A binder for the ribosomal-protein-alanine N-acetyltransferase of Desulfurococcales faces a site of mixed chemistry. Aliphatic and aromatic side chains on the target's strands lie beside charged and tyrosine-bearing loops, so covering the nonpolar surface also means accommodating polar groups that would otherwise face water. All structures and effects on binding described here are computed, and should be read as plausible estimates rather than measurements.

The target sequence is: MNIVIREFRISDLDSVINIENKCFKPEHRYSKSVFLELFRTYPDCFYVAVIDNLVVGYVICGYIEDFGHIISIAVDPDFQSRGIGKKLLLKTEEILKEKGVRVVYLEVGVSNYRAINLYLKNGYTPITILEKYYGDEDAYLMIKKLYV

The starting design, a 73-residue minibinder that meets the target with two helices, is: MTELERLVRELLALLKELRELRPKDEETYRAIEREVGRLIRRIIRLINGRAEALTEMIRRRYGEFDPDFWKEA

Backbone model:
Amino acid sequence: MNIVIREFRISDLDSVINIENKCFKPEHRYSKSVFLELFRTYPDCFYVAVIDNLVVGYVICGYIEDFGHIISIAVDPDFQSRGIGKKLLLKTEEILKEKGVRVVYLEVGVSNYRAINLYLKNGYTPITILEKYYGDEDAYLMIKKLYV
Amino acid sequence: MTELERLVRELLALLKELRELRPKDEETYRAIEREVGRLIRRIIRLINGRAEALTEMIRRRYGEFDPDFWKEA
């Protein structure tokens, strides 16, 4: 089974929203218009994971100066535990590094055990707690320095 | 209120603005992103050893919860 990481296309949007709906509580989700606005702002920082022409994961990020921001990353629950999340994360870090980013940050809900484990295993460090960032839930602010 | 607490509260407010797309235009959005970066840099300098303790707490809590998760690494 081949996992392909490629750039997001507008035709993937419905698949991305479906994955988001499966992975996140309504209070944690972005709308279609938000995804499109982020794509317009950062067209080269939105990637999808594909298996047999099926979109099974996505990552979208932003960057400013030497900071990168992983805004959203998710893998369809039916396809988790196959290394897809790591492939998306590493692809994003590669792209951000090419943009001159030195520090990547993200917010992750404190109950999102799968994502937290992915980040910890890939060199992200929590630096503080963002109280009620999601309204109903705190988030960890985690960072990774891309260069040492 | 400590300097760290003040910086974190300011950072939280800015991150919420970005998440909710409250900035009226791209220029304002990018300005807020720059300020987020400045705050994160200051917070990193103020955190001496604290990130290691928080990391260890999280690893103990979540590493025991889903052992199959580690097979992907």
């Amino acid at each position: 089974m081949n996992i392909v990481i490629r750039e997001f296309r507008i035709s993937d949007l419905d698949s991305v929203i479906n994955i988001e709906n499966k992975c996140f509580k309504p209070e944690h989700r972005y709308s279609k218009s938000v995804f499109l606005e982020l794509f317009r702002t950062y067209p080269d920082c939105f990637y999808v994971a594909v298996i047999d022409n099926l979109v099974v994961g996505y990552v979208i990020c932003g960057y400013i100066e030497d900071f990168g921001h992983i805004i959203s990353i998710a893998v369809d629950p039916d396809f988790q535990s196959r290394g897809i999340g790591k492939k998306l994360l590493l692809k994003t870090e590669e792209i951000l590094k090419e943009k001159g980013v030195r520090v990547v940050y993200l917010e992750v809900g404190v109950s999102n055990y799968r994502a937290i484990n992915l980040y910890l295993k890939n060199g992200y460090t929590p630096i503080t707690i963002l109280e009620k960032y999601y309204g109903d839930e705190d988030a960890y602010l985690m960072i990774k320095k891309l260069y040492v | 209120m400590t300097e760290l607490e003040r910086l974190v509260r300011e950072l939280l407010a800015l991150l919420k603005e970005l998440r909710e797309l409250r900035p009226k235009d791209e220029e304002t959005y990018r300005a807020i992103e720059r300020e987020v970066g400045r705050l994160i840099r200051r917070i990193i300098r103020l955190i001496n050893g604290r990130a290691e303790a928080l990391t260890e707490m999280i690893r103990r809590r979540y590493g025991e919860f889903d052992p199959d998760f580690w097979k992907e690494a």

Each variant is made from, and compared with, the best design so far, called the parent.

The combination W70P, E72L and A73D is predicted to be binding-neutral. In the binder's tail, W70 and E72 only graze target K121, and none of the replacements holds a steady contact. Little changes at the interface, and the parent stays.

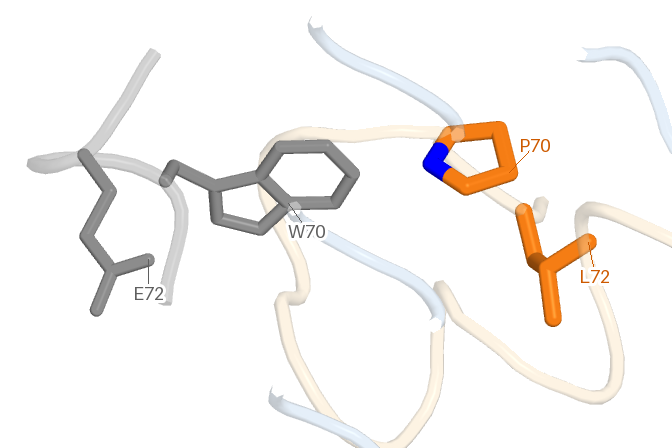
E72L and W70P, with the old binder laid onto the new pose, old side chains gray and new ones orange; target residues, blue in close-ups, are too distant to be drawn here. Each close-up shows one of several predicted models, with close polar atoms joined by dashes; the text goes by what most predictions agree on, which may be fewer bonds.

The set R19I, R41L and R59I is predicted to underperform the parent by a wide margin. Binder R19 hydrogen-bonds to target H28 and Y30 and lies against Y133 and Y134, while binder R41 pairs with target D66. Aliphatic replacements cannot make these polar bonds, a plausible cause, although the variant has no reliable pose and no mutation is isolated.

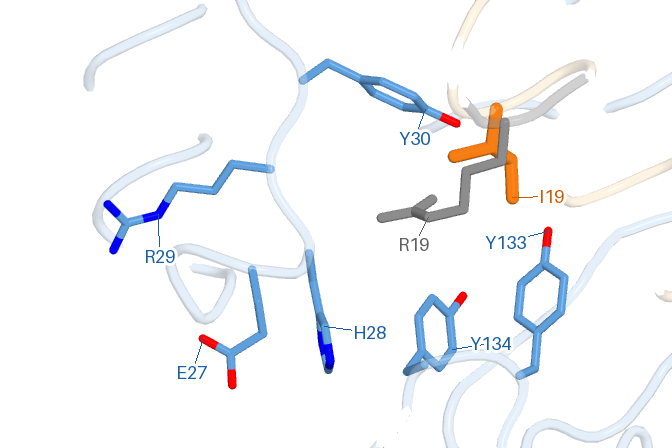
R19I with target E27, H28, R29, Y30, Y133 and Y134.

What L11W, L12V and R19Y do to predicted binding is reduce it sharply. Again the binder cannot be placed with confidence. Losing the R19 network, shortening L12 against target L130 and Y133, or crowding target L141 with tryptophan could each contribute.

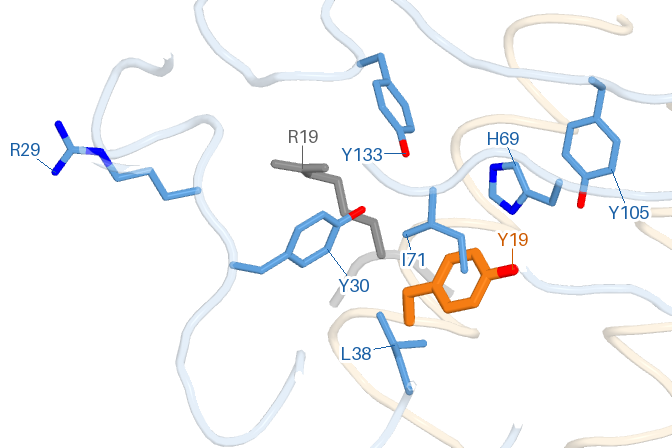
R19Y, laid onto the earlier design's pose, with target residues including Y30, Y105 and Y133.

Modelled binding by the L12V, R59Y variant resembles that of the parent. Valine keeps target L130 but no longer reaches Y133, while the new tyrosine meets target L120. L12V alone is therefore unlikely to explain the preceding collapse. Neither mutation is retained.

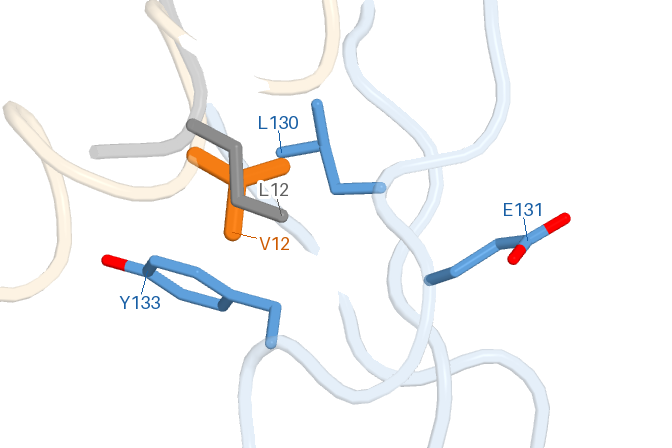
L12V with target L130, E131 and Y133.

Together, G37A, W70P and A73D are a predicted gain for binding, and this variant becomes the parent. Alanine rests against target F67, which glycine hardly touches, and binder R22 acquires bonds to target S33 and E37. A methyl group that covers an aromatic ring and favors helix is an attractive explanation, since the tail mutations appeared earlier without benefit. They were then accompanied by E72L, however, so G37A is not strictly isolated.

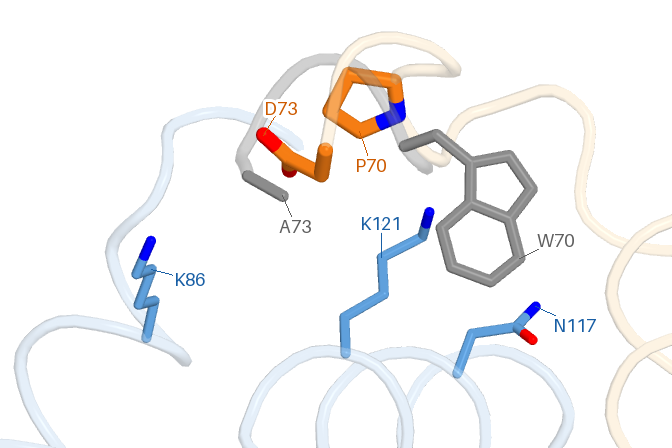
A73D and W70P with target K86, N117 and K121.

The pair E33Q and D66N is predicted to match the parent. Glutamine preserves the hydrogen bond to target Y42 and the contact with I64, suggesting that binder position 33 needs no charge. Binder residue 66 is peripheral in either form.

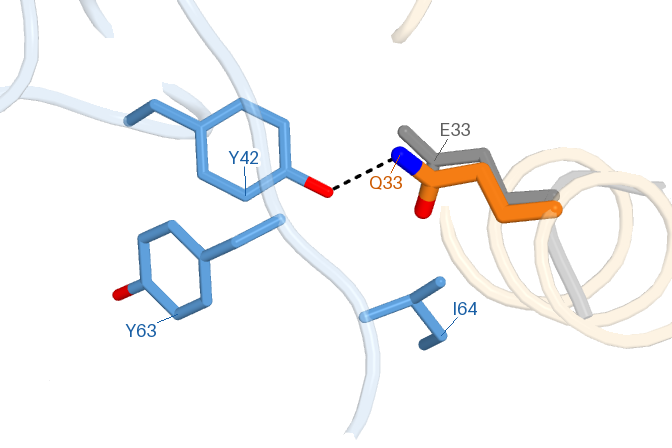
E33Q with target Y42, Y63 and I64.

The effect of V8L and L15N on computed binding is a large reduction. In the parent, V8 sits on target T128, and L15 lies against target E107, L130 and Y133. No dependable pose emerges for the variant. Placing an amide against this largely nonpolar patch is probably costly, though the larger residue at position 8 may also interfere.

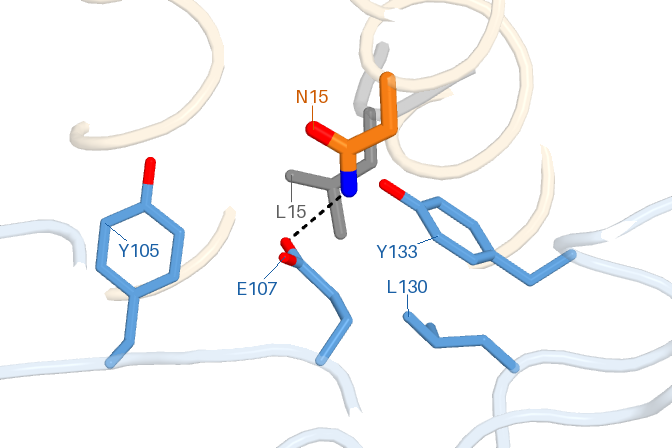
L15N with target Y105, E107, L130 and Y133.

Predicted binding by the K24R, Y62A variant is similar to the parent's. Arginine, like lysine, leans on target E37. Alanine gives up the tyrosine's hydrogen bond to the target V110 backbone and its contacts with Y113 and I116, so even a well-connected side chain can apparently be dispensable.

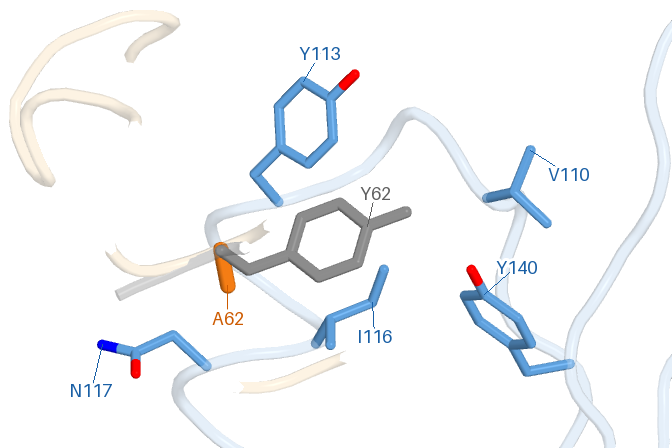
Y62A with target V110, Y113, I116, N117 and Y140.

L11F, R34N and I40L together are a large predicted loss for binding. The phenylalanine reaches target Y105, L130 and L141, but the binder shifts: its L15 leaves target L130, residue 40 leaves target L141, and R22 loses its polar bonds. Binder N34 also falls short of target E65. Added bulk may be displacing the helices, although the three effects cannot be separated.

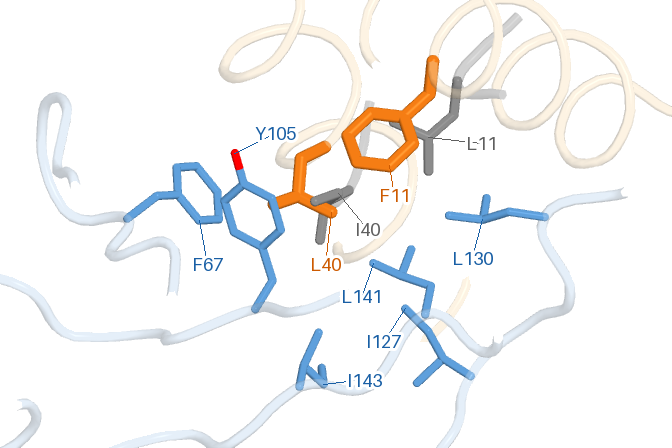
I40L and L11F with target F67, Y105, I127, L130, L141 and I143.

The set R22G and I47S outperforms the parent in the prediction and is carried forward. Glycine forfeits the bonds to target S33 and E37, and serine keeps only a marginal contact with target I127. Meanwhile binder P23 moves from target V34 to T41, and binder R34 forms a salt bridge with target E65. A more flexible loop may seat better, but the contacts do not clearly explain the gain.

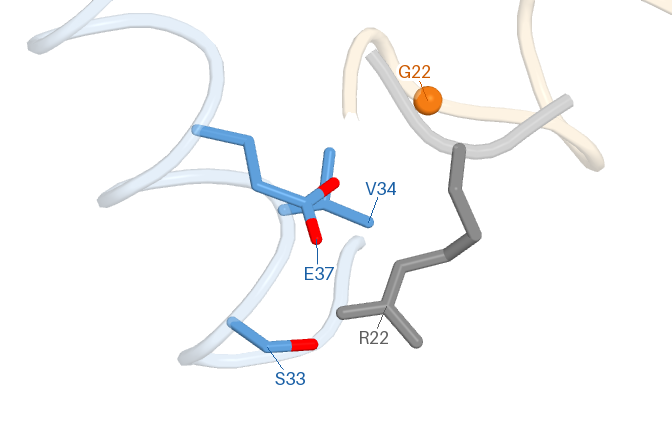
R22G with target S33, V34 and E37.

What A51S, A53R and K71D do to predicted binding is essentially nothing. Serine adds hydrogen bonds to target T125 and the P126 backbone, aspartate pairs with target K121, and arginine finds no partner. The new bonds may merely repay the cost of displacing water.

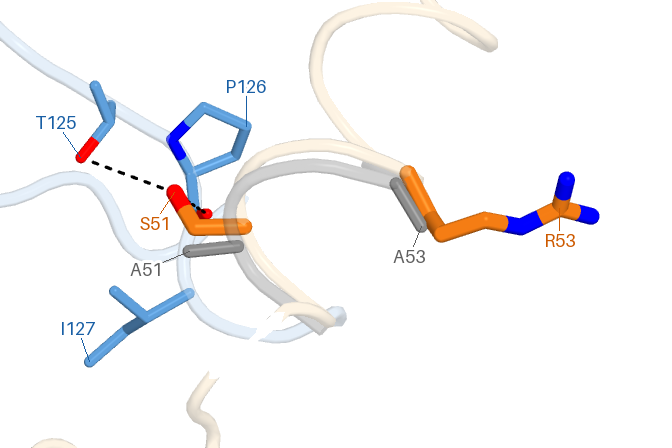
A51S and A53R with target T125, P126 and I127.

Computed binding by the E26K, R30L, Y62L variant stays close to that of the parent. Lysine loses the salt bridge to target R40 but still touches T41. Binder L30 covers target I64, as arginine does, and adds Y42, while binder L62 retains only target Y113. These changes are either small or offsetting.

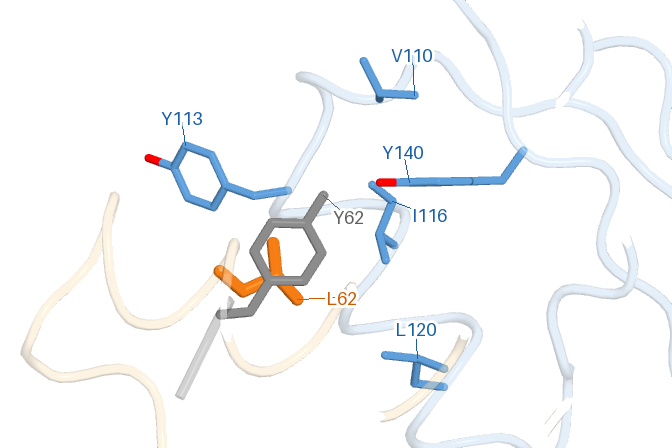
Y62L with target V110, Y113, I116, L120 and Y140.

The combination L21M, K24A and K71F is modelled as binding-neutral. Residue 24 bonds to target E37 through its own backbone, which alanine does as well. Methionine remains at the margin, and the new contact between binder F71 and target N117 brings no evident benefit.

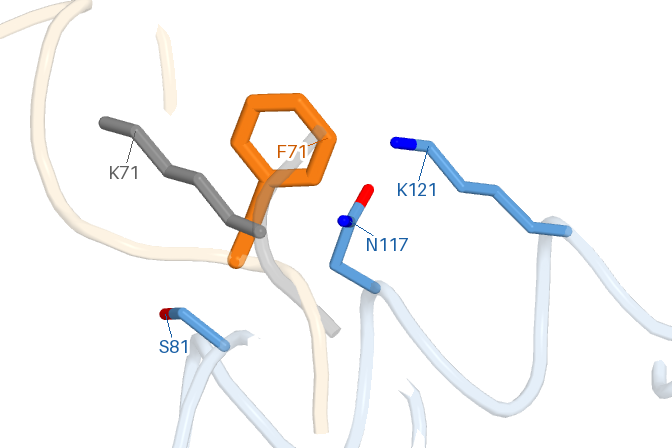
K71F with target S81, N117 and K121.

The pair K24R and K71D is expected to bind about as well as the parent. The backbone bond to target E37 persists, and aspartate again forms a salt bridge with target K121. Pairing charges at the tail seems to be worth little.

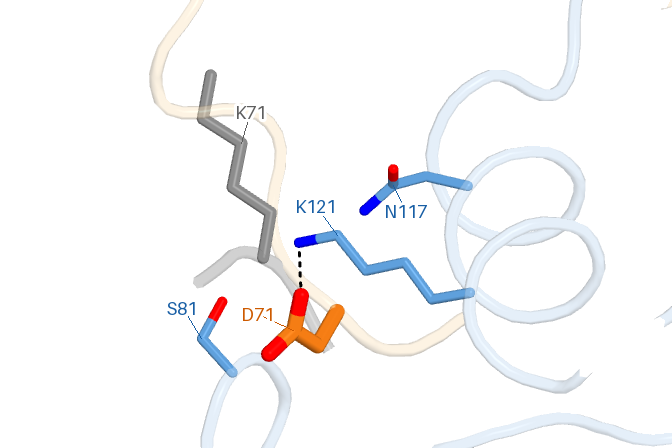
K71D with target S81, N117 and K121.

Y29F, R41K and I43V leave predicted binding essentially unchanged. Lysine loses the salt bridge to target D66 while staying against F67, which suggests that the bridge is not essential. Valine settles against target I127, and binder residue 29 remains only loosely engaged.

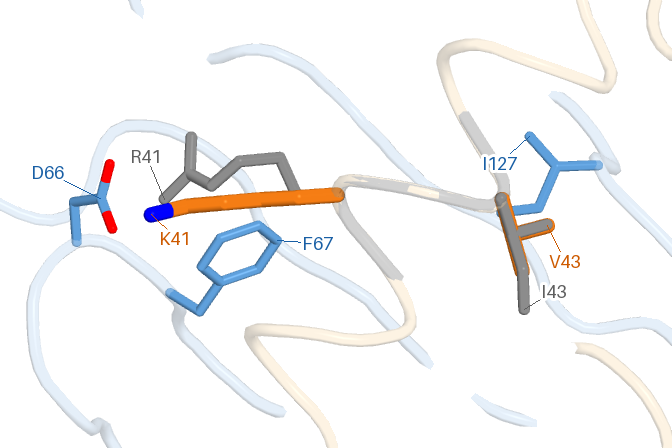
R41K and I43V with target D66, F67 and I127.

With E33Q and D66N made in the present parent, modelled binding again resembles the parent's. The amide keeps the hydrogen bond to target Y42 and the contact with I64, while binder residue 66 has no stable partner before or after.

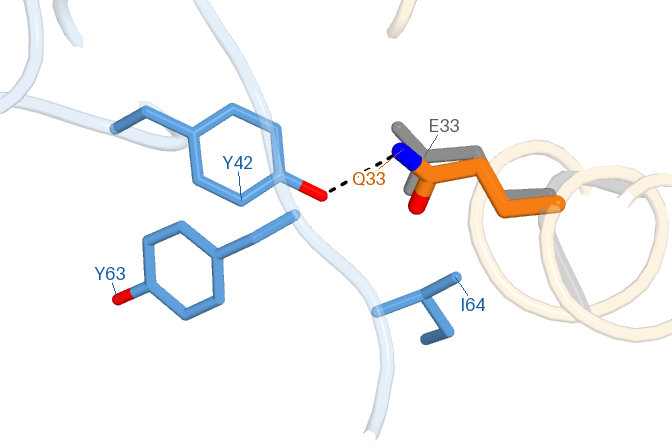
E33Q beside target Y42, Y63 and I64.

R19Y with R30S is a predicted loss for binding. Tyrosine hydrogen-bonds to the target backbone at E27 and R29 and keeps Y30, but abandons Y133 and Y134. Serine scarcely reaches target I64. The new bonds apparently fail to replace the surface covered by the long arginines, though either mutation could be responsible.

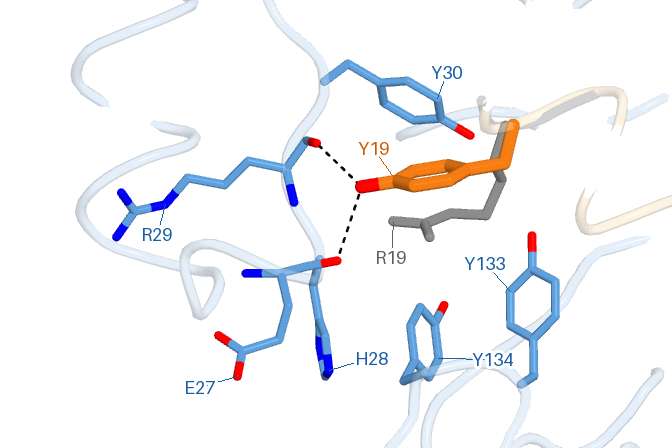
R19Y with target E27, H28, R29, Y30, Y133 and Y134.

The set V8T, E35D and Y62A matches the parent in predicted binding. Threonine, similar in shape to valine, stays on target T128 and adds a hydrogen bond to it. Binder residue 35 makes no lasting contact, and removal of the Y62 ring is tolerated once more.

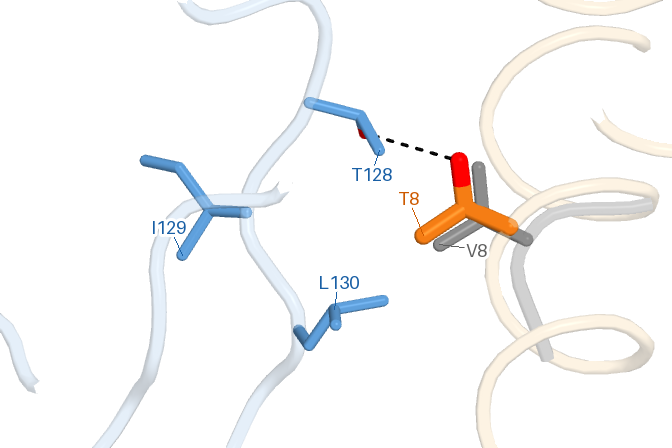
V8T with target T128, I129 and L130.

What R41F, R50Y and R61W do to computed binding is reduce it. Phenylalanine keeps target F67 but cannot pair with D66, and tryptophan finds no steady partner. Binder Y50 gains target I127 and T128, while binder L54 loses I127. Since the salt bridge seemed dispensable with lysine, the cause may be the loss of positive charge or competition for space around target I127.

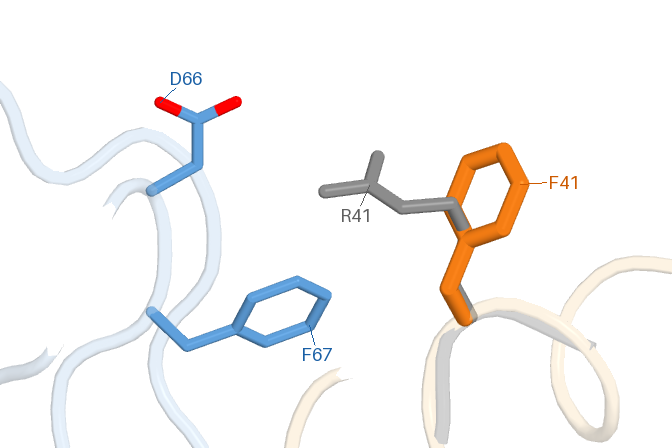
R41F with target D66 and F67.

The best design overall carries R22G, G37A, I47S, W70P and A73D. It has a confidently modelled interface and is predicted to bind better than the start.

Its sequence is: MTELERLVRELLALLKELRELGPKDEETYRAIEREVARLIRRIIRLSNGRAEALTEMIRRRYGEFDPDFPKED

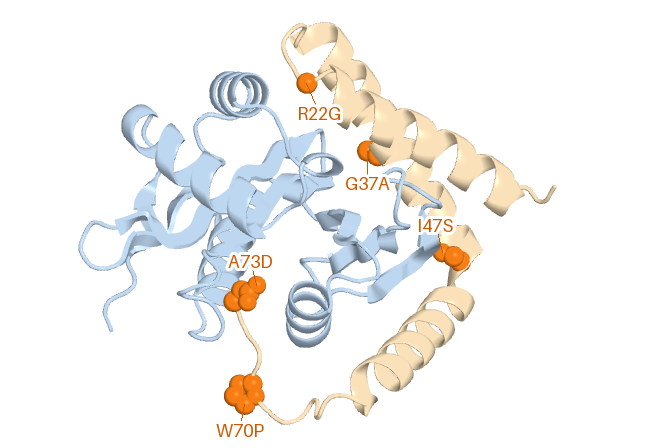
The final complex, with the target pale blue, the binder pale orange and side chains that differ from the start as orange spheres.

The predictions favor a binder that lays modestly sized nonpolar side chains along the target's strands. Binder L12 and L15 cover target L130 and Y133; V36, A37 and I40 cover target F67 and Y105; and L54 and I58 lie around target P126. Arginine is favored at binder position 19, among target Y30, Y133 and Y134: every variant replacing it fares worse, although each also carries other mutations. On the binder, position 33 accepts glutamate or glutamine as a partner for target Y42, position 8 accepts valine or threonine, and position 41 appears to suit a long cation. Position 30 seems to need enough length to reach target I64. Alanine at 37, glycine at 22 and serine at 47 accompany the predicted gains, without individual proof.

The predictions argue against combinations that put a polar residue at binder position 15, a bulky aromatic at 11 or a hydrophobic residue at 41. They also give little reward for extra hydrogen bonds and salt bridges at the periphery, and instead favor preserving the fit of the two helices against the target.